User: Which surface of the target, a Uma2 family endonuclease from Eubacteriales, does this nanobody cover?

Target: MICLPFPSIEHQRVLLNIAAEFRNYFRGKPCEVFISPLDLWLINKEKTLNFKVQRGLMLICDKAGLRESAYYGVPILIIEIISPSNQSHDRIRKYNTYMEFGVKEYWIVNPKLKTIEVYV

Starting nanobody: QVQLVESGGGSVQAGGSLRLSCAASGSNIFVLPFGWYRQAPGKQRELVAAIFSAYIISYADFVKGRFTISRDNAKNTVYLQMNSLKPEDTAVYYCKATIILLGAPIEIYHYWGQGTQVTVSS

Structure prediction before any mutation:
């Protein structure tokens, strides 16, 4: 059995605050927000890649790919909330992969540095 | 302390154009959705247009392609380009913003501007 570190209180507060605002904004609208963890299968004409979104949320407007425990498709927006211990050095690779599959926006929220980076 | 400042209102003849601006001021802020609302005398305030992100924009049905909402994230500013204006567009136009204060902890607040008058003469 593998035990993963629990998200910090700060991470949980940030996730909850952002998720609640998205949930309220998209109530009655076609797009829907999902919080982590969520199994994501990005699909384009050539390939399919699996991501386990562990520390964030995604906004899905094309709901045809929703299944019982996974999403097969392309979210319009992916948000990652990072911490000093897992500050990704591969954010460029993630960005390139997400854009290759057609994700429109990728946000990196850094609560410690008080930044939100927006990649379009 | 966050403030929303609207500008660009005024008087115009029917068929004319106006461009409204709304700038959010404050340090360590990120503006999530911006929206424009309007209120004519004796009527309820109604949504005109909202921009959540570059790809997520909504318009009220009465806009019918005449108005365009856009944002400049570097300036924390939202714009409403209003073309083909009609007398029924006469109202006070309000900016509404959801603001993330980038502190510890991160906090989310909703703000309204004080409004800018738009008057369209026939």
């Amino acid at each position: 059995m593998i035990c993963l570190p629990f998200p910090s209180i700060e991470h949980q507060r940030v996730l909850l605050n952002i998720a609640a605002e998205f949930r309220n904004y998209f109530r009655g609208k076609p797009c829907e927000v999902f919080i982590s963890p969520l199994d994501l299968w990005l699909i384009n004409k050539e390939k399919t890649l699996n991501f386990k979104v562990q520390r964030g949320l995604m906004l899905i407007c094309d709901k045809a790919g929703l299944r019982e425990s996974a999403y097969y498709g392309v979210p319009i927006l992916i948000i990652e909330i990072i911490s000093p211990s897992n500050q990704s050095h591969d954010r460029i690779r993630k960005y390139n992969t997400y854009m290759e599959f057609g994700v429109k926006e990728y946000w990196i929220v850094n609560p410690k540095l008080k930044t939100i980076e927006v990649y379009v | 302390q966050v403030q929303l400042v609207e500008s660009g209102g005024g008087s115009v003849q029917a068929g004319g154009s106006l461009r409204l601006s709304c700038a959010a001021s404050g340090s360590n802020i990120f503006v999530l959705p911006f929206g424009w609302y309007r209120q004519a005398p004796g009527k309820q305030r109604e949504l005109v247009a909202a921009i959540f992100s570059a790809y997520i924009i909504s318009y009220a049905d009465f806009v019918k392609g005449r108005f365009t909402i856009s944002r400049d994230n570097a300036k924390n500013t939202v714009y409403l380009q209003m073309n083909s204006l009609k007398p029924e567009d006469t109202a006070v136009y309000y900016c509404k913003a959801t603001i993330i204060l980038l502190g510890a902890p991160i906090e989310i607040y909703h703000y309204w501007g004080q409004g800018t008058q738009v008057t369209v003469s026939s």

Advisor: It covers one face of a helix and the neighboring strands, a largely hydrophobic patch with charged residues around it. Numbering runs sequentially along each chain, without an antibody scheme. All structures and outcomes here are computed, not measured, and may be mistaken.

User: The first design mutates the binder's CDR3: L to Y at position 102 and G to Y at 103. L102 lies against target K114 and I116, while G103 grazes K114. Is predicted binding increased, decreased or unchanged?

Advisor: Decreased, so the start remains the baseline. Y102 keeps K114 but loses I116, Y103 hardly engages, and CDR2 contacts slip. The paired rings may be too bulky here.

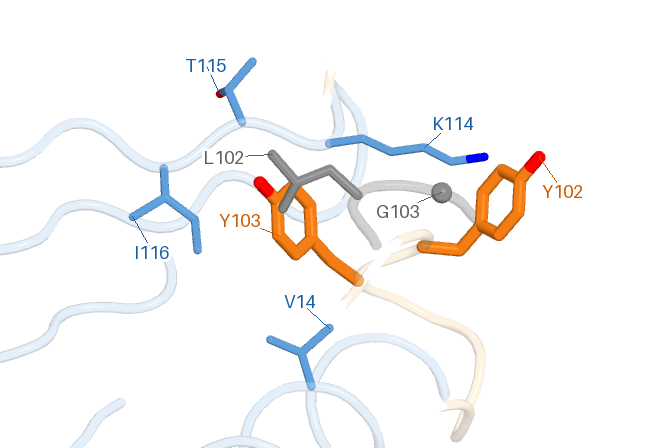
Tyrosines 102 and 103 near target K114 and I116, with old side chains gray, new ones orange and target residues blue. These views use one predicted model apiece and draw its polar contacts as dashes; the text goes by what most predictions agree on, which may be fewer bonds.

User: Is I to M at 56 in CDR2, with I to T at 108 in CDR3, an upgrade? I56 touches target F26 and I76; I108 touches N17 and E21.

Advisor: No, a predicted downgrade. M56 trades I76 for L59 and L77, while T108 scarcely reaches the helix. Threonine may be too small and polar to cover it.

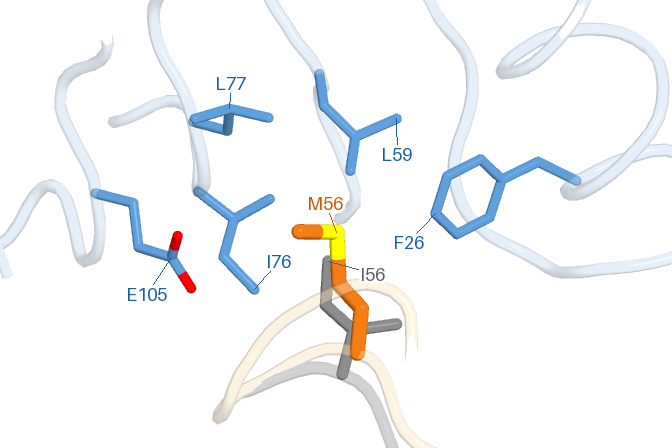
I to M at 56, among target F26, L59, I76 and L77.

User: What follows from P to L at 33 in CDR1 and A to Y at 54 in CDR2? P33 rests on target Y25, and A54 makes a backbone hydrogen bond to E105.

Advisor: Predicted binding becomes much stronger, making this the baseline. L33 keeps Y25; Y54 keeps the bond and adds target V118 and V120. Covering those valines plausibly helps, though either mutation could be responsible.

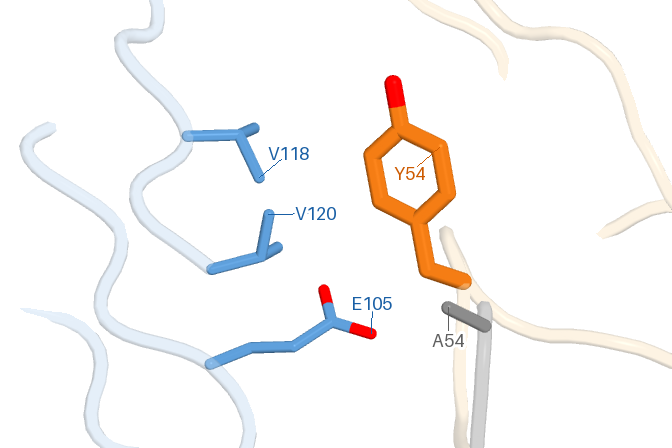
A to Y at 54, beside target E105, V118 and V120.

User: How does F to L at 30 in CDR1, with I to L at 108, rank? F30 contacts target W107, I116 and V118; I108 now contacts N17, I18 and E21.

Advisor: About level in predicted binding, so the baseline stays. Both leucines retain those partners, suggesting that similar hydrophobic side chains can substitute.

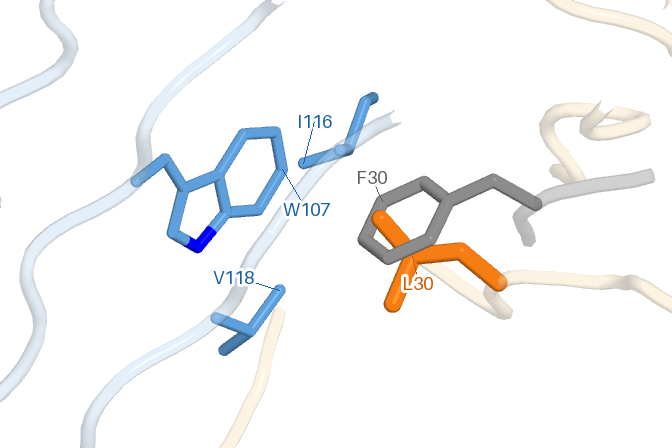
F to L at 30, against target W107, I116 and V118.

User: Is F to Y at 30, with Y to G at 54, worse? F30 sits on that same strand patch, and Y54 on target E105 and the valines.

Advisor: Yes, it is predicted to be worse. Y30 loses I116, and G54 has no lasting contact. Removing the ring probably leaves the valines less covered.

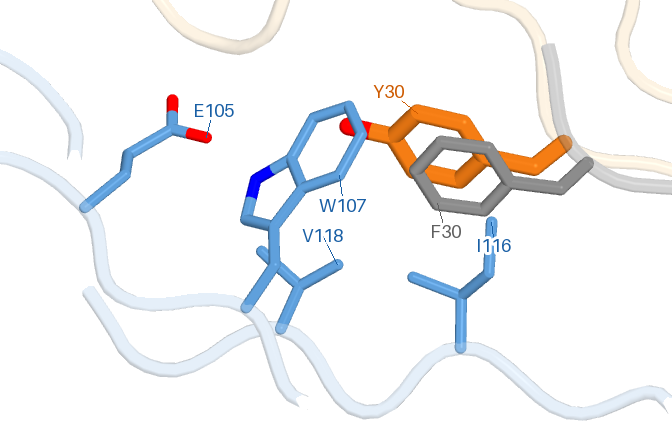
F to Y at 30, near target W107, I116 and V118.

User: I'm curious whether A to I at 50 in CDR2, with I to L at 56, holds the target more firmly. A50 meets target Y25; I56 now meets L59, I76 and L77.

Advisor: Less firmly, by prediction. I50 keeps Y25, but binder L33 loses it, and L56 loses L77. The larger residue at 50 may crowd its neighbor.

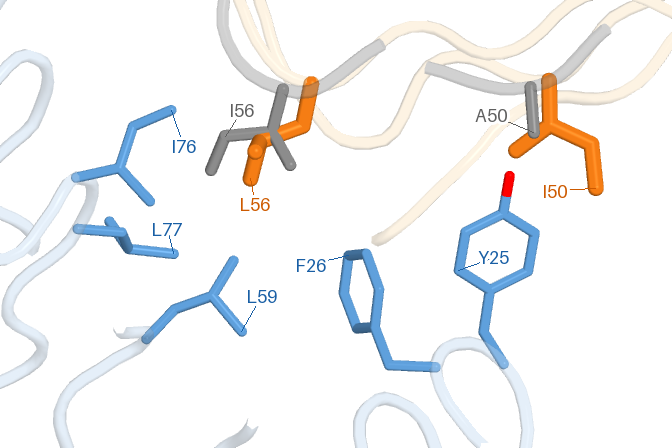
I to L at 56 and A to I at 50, near target Y25, L59, I76 and L77.

User: Classify the effect of S to Y at 58 with L to I at 102. S58 hydrogen-bonds to target Y25, and L102 contacts K114 and I116.

Advisor: Predicted binding is greatly decreased. Y58 replaces the bond with packing against Y25, F26 and K29, while I102 keeps its partners. Other CDR3 contacts drop away, so the added bulk may shift the binder.

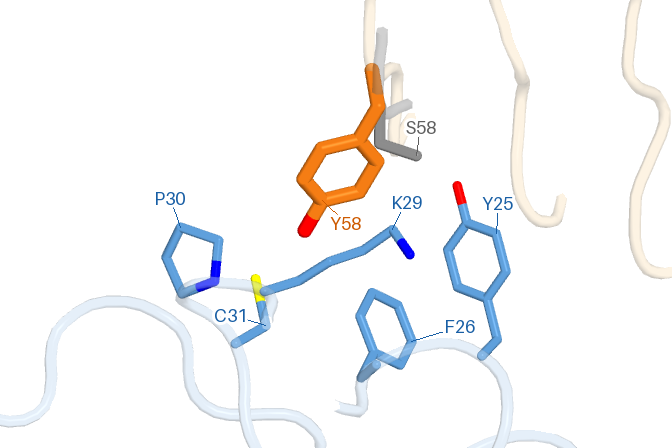
S to Y at 58, beside target Y25, F26 and K29.

User: Is I to F at 100 in CDR3, with I to Y at 108, an upgrade? I100 bridges target I18 and I116; I108 lies along N17, I18 and E21.

Advisor: No, the prediction is a downgrade. F100 leaves I116 for V14 and N17, and Y108 hydrogen-bonds to E21 but loses I18. Contacts rearrange along the helix, perhaps to accommodate the rings.

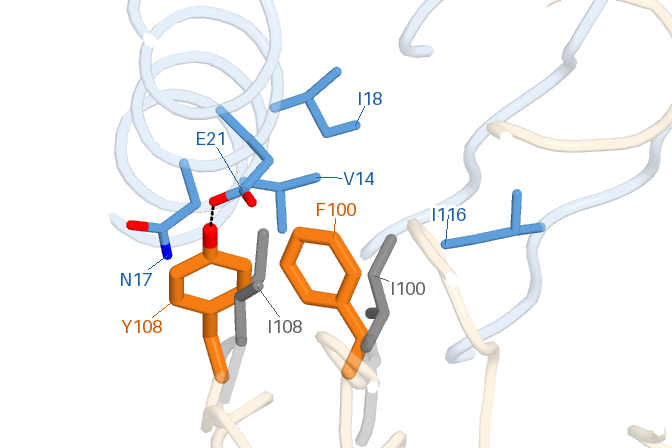
I to F at 100 and I to Y at 108, by target N17, I18 and E21.

User: What consequence do Y to L at 54 and I to R at 106 have? Y54 covers the target's valines, and I106, in CDR3, touches V14 and P111.

Advisor: Binding is expected to weaken. L54 loses V118, and R106 gives up both partners for a backbone hydrogen bond to N17. Reduced hydrophobic coverage is a likely cause.

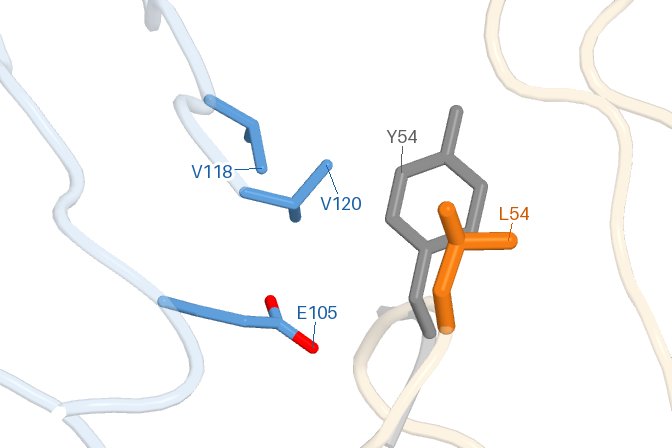
Y to L at 54, near target E105, V118 and V120.

User: Where does F to Y at 30, with L to F at 102, rank? Both old residues touch target I116, with F30 also on W107 and V118, and L102 on K114.

Advisor: Below the baseline in predicted binding. Both replacements keep their partners, although binder I100 loses I116. Crowding there is possible, but the contacts give no clear explanation.

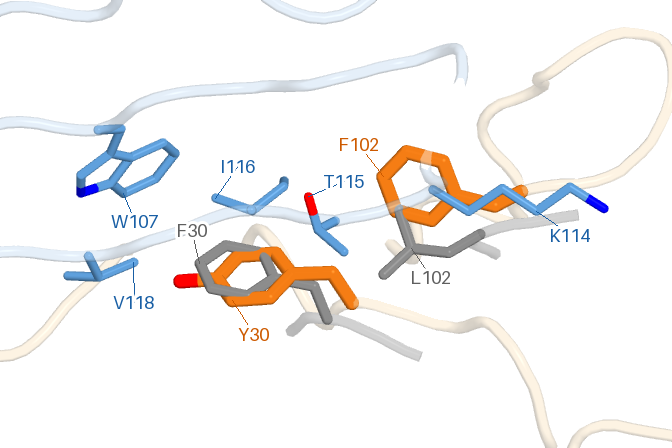
F to Y at 30 and L to F at 102, around target W107, K114 and I116.

User: Is L to M at 32 in CDR1, with Y to S at 55 in CDR2, worse? L32 touches target E21, F22 and W107. Y55 touches K104, E105 and V120, with a backbone bond to E105.

Advisor: No, it is predicted to be better and becomes the baseline. M32 keeps E21 and F22. S55 adds a further hydrogen bond to E105, and binder S53 bonds to W107. A small hydroxyl side chain may suit the glutamate, though methionine could contribute too.

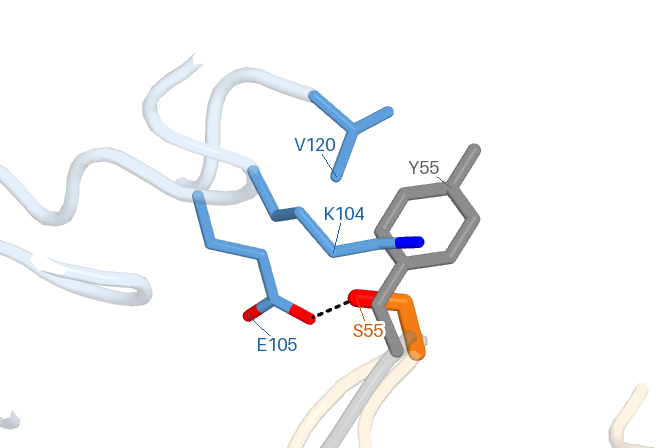
Y to S at 55, beside target K104, E105 and V120.

User: Does F to I at 52 in CDR2, with S to H at 55, grip more firmly? F52 contacts target F22, Y25 and F26; S55 bonds to E105.

Advisor: About as firmly, by prediction, so neither is kept. I52 retains those aromatic partners, while H55 keeps only the backbone bond and gains V120. Gains and losses may cancel.

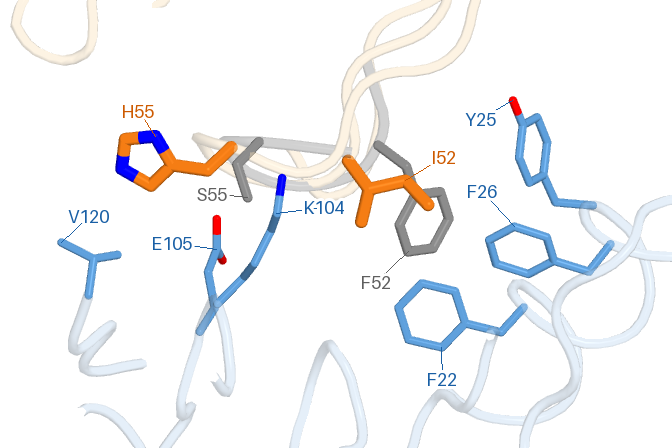
F to I at 52 and S to H at 55, near target F22, Y25, F26 and E105.

User: How would you classify I to S at 106 with I to F at 108? I106 contacts target V14 and P111, and I108 contacts N17, I18 and E21.

Advisor: Predicted binding is sharply decreased. F108 keeps its partners, but S106 exchanges its own for R13 and a backbone bond to N17. As with arginine, a polar residue seems a poor substitute here.

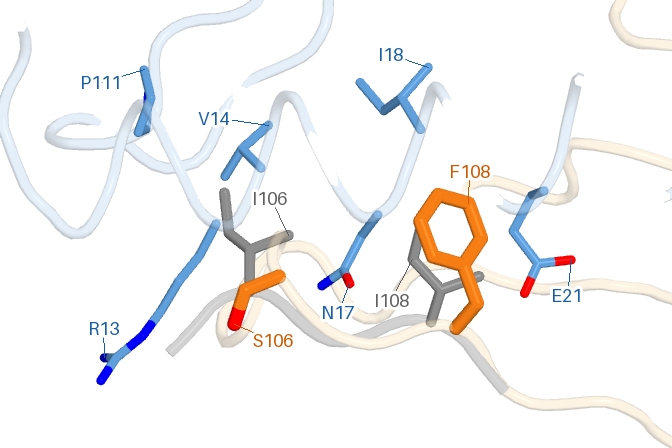
I to S at 106 and I to F at 108, near target V14, N17, E21 and P111.

User: Is Y to H at 54, with I to F at 100, an upgrade? Y54 engages target E105, V118 and V120; I100 engages I18 and I116.

Advisor: No, a computed downgrade. All those contacts persist, so they don't explain it. Histidine's polarity or phenylalanine's bulk might matter.

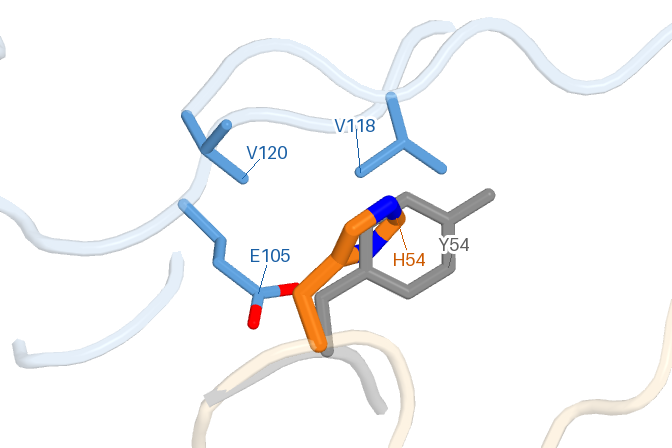
Y to H at 54, beside target E105, V118 and V120.

User: What comes of F to I at 52 with S to G at 53? F52 sits among the target helix's aromatics, and S53 hydrogen-bonds to E105 and W107.

Advisor: Predicted binding becomes stronger, giving a new baseline. G53 loses those bonds, but I52 additionally reaches W107, and binder I56 gains K104 and E105. Glycine may let the loop settle differently, though its effect is not isolated.

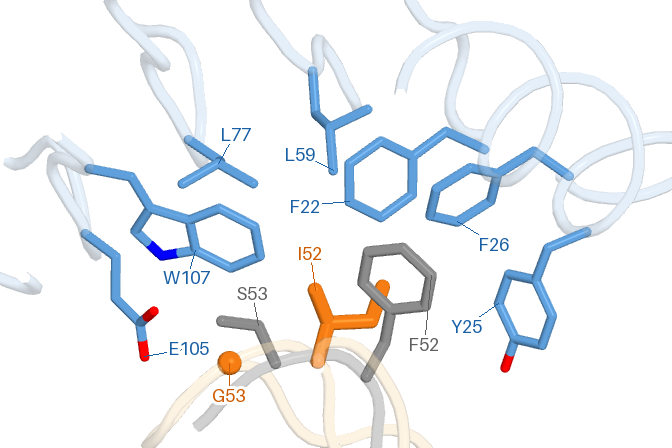
F to I at 52 and S to G at 53, near target F22, Y25, F26 and W107.

User: How does L to T at 102, with A to G at 104, rank? L102 contacts target K114 and I116; A104 only brushes K114.

Advisor: Roughly level in the prediction, so the baseline stands. T102 loses I116, and G104 remains peripheral. Position 102 apparently tolerates a smaller residue.

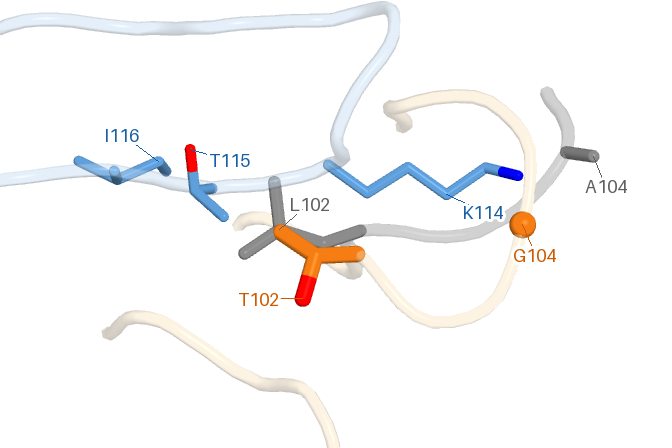
L to T at 102 and A to G at 104, near target K114 and I116.

User: Which design is best overall, and what does this target want?

Advisor: The best carries M32, L33, I52, G53, Y54 and S55. It is predicted to bind far better than the start, with a confidently modelled interface.

Final nanobody: QVQLVESGGGSVQAGGSLRLSCAASGSNIFVMLFGWYRQAPGKQRELVAAIIGYSIISYADFVKGRFTISRDNAKNTVYLQMNSLKPEDTAVYYCKATIILLGAPIEIYHYWGQGTQVTVSS

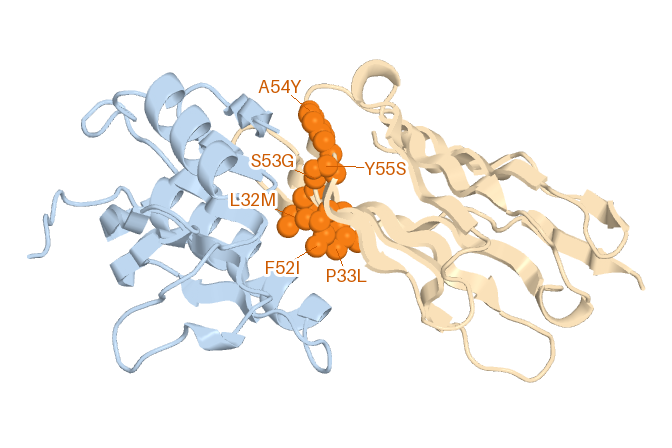
The final complex, with target pale blue, binder pale orange and mutated side chains as orange spheres.

The predictions favor hydrophobic coverage of both helix and strands. On the binder, that means F or L at 30 against target W107, I116 and V118; M32, L33 and I52 around target F22 and Y25; and I56 on I76 and L77. They favor tyrosine at 54 over the target's valines, flanked by glycine at 53 and a serine at 55 that bonds to E105. In CDR3, they favor isoleucine at 100 and 106, and I or L at 108 along the helix.

They disfavor designs with aromatics at 58, 100, 102, 103 or 108, tyrosine at 30, polar residues at 106, or Y54 replaced. Because the mutations come in pairs, each single-position preference remains an inference.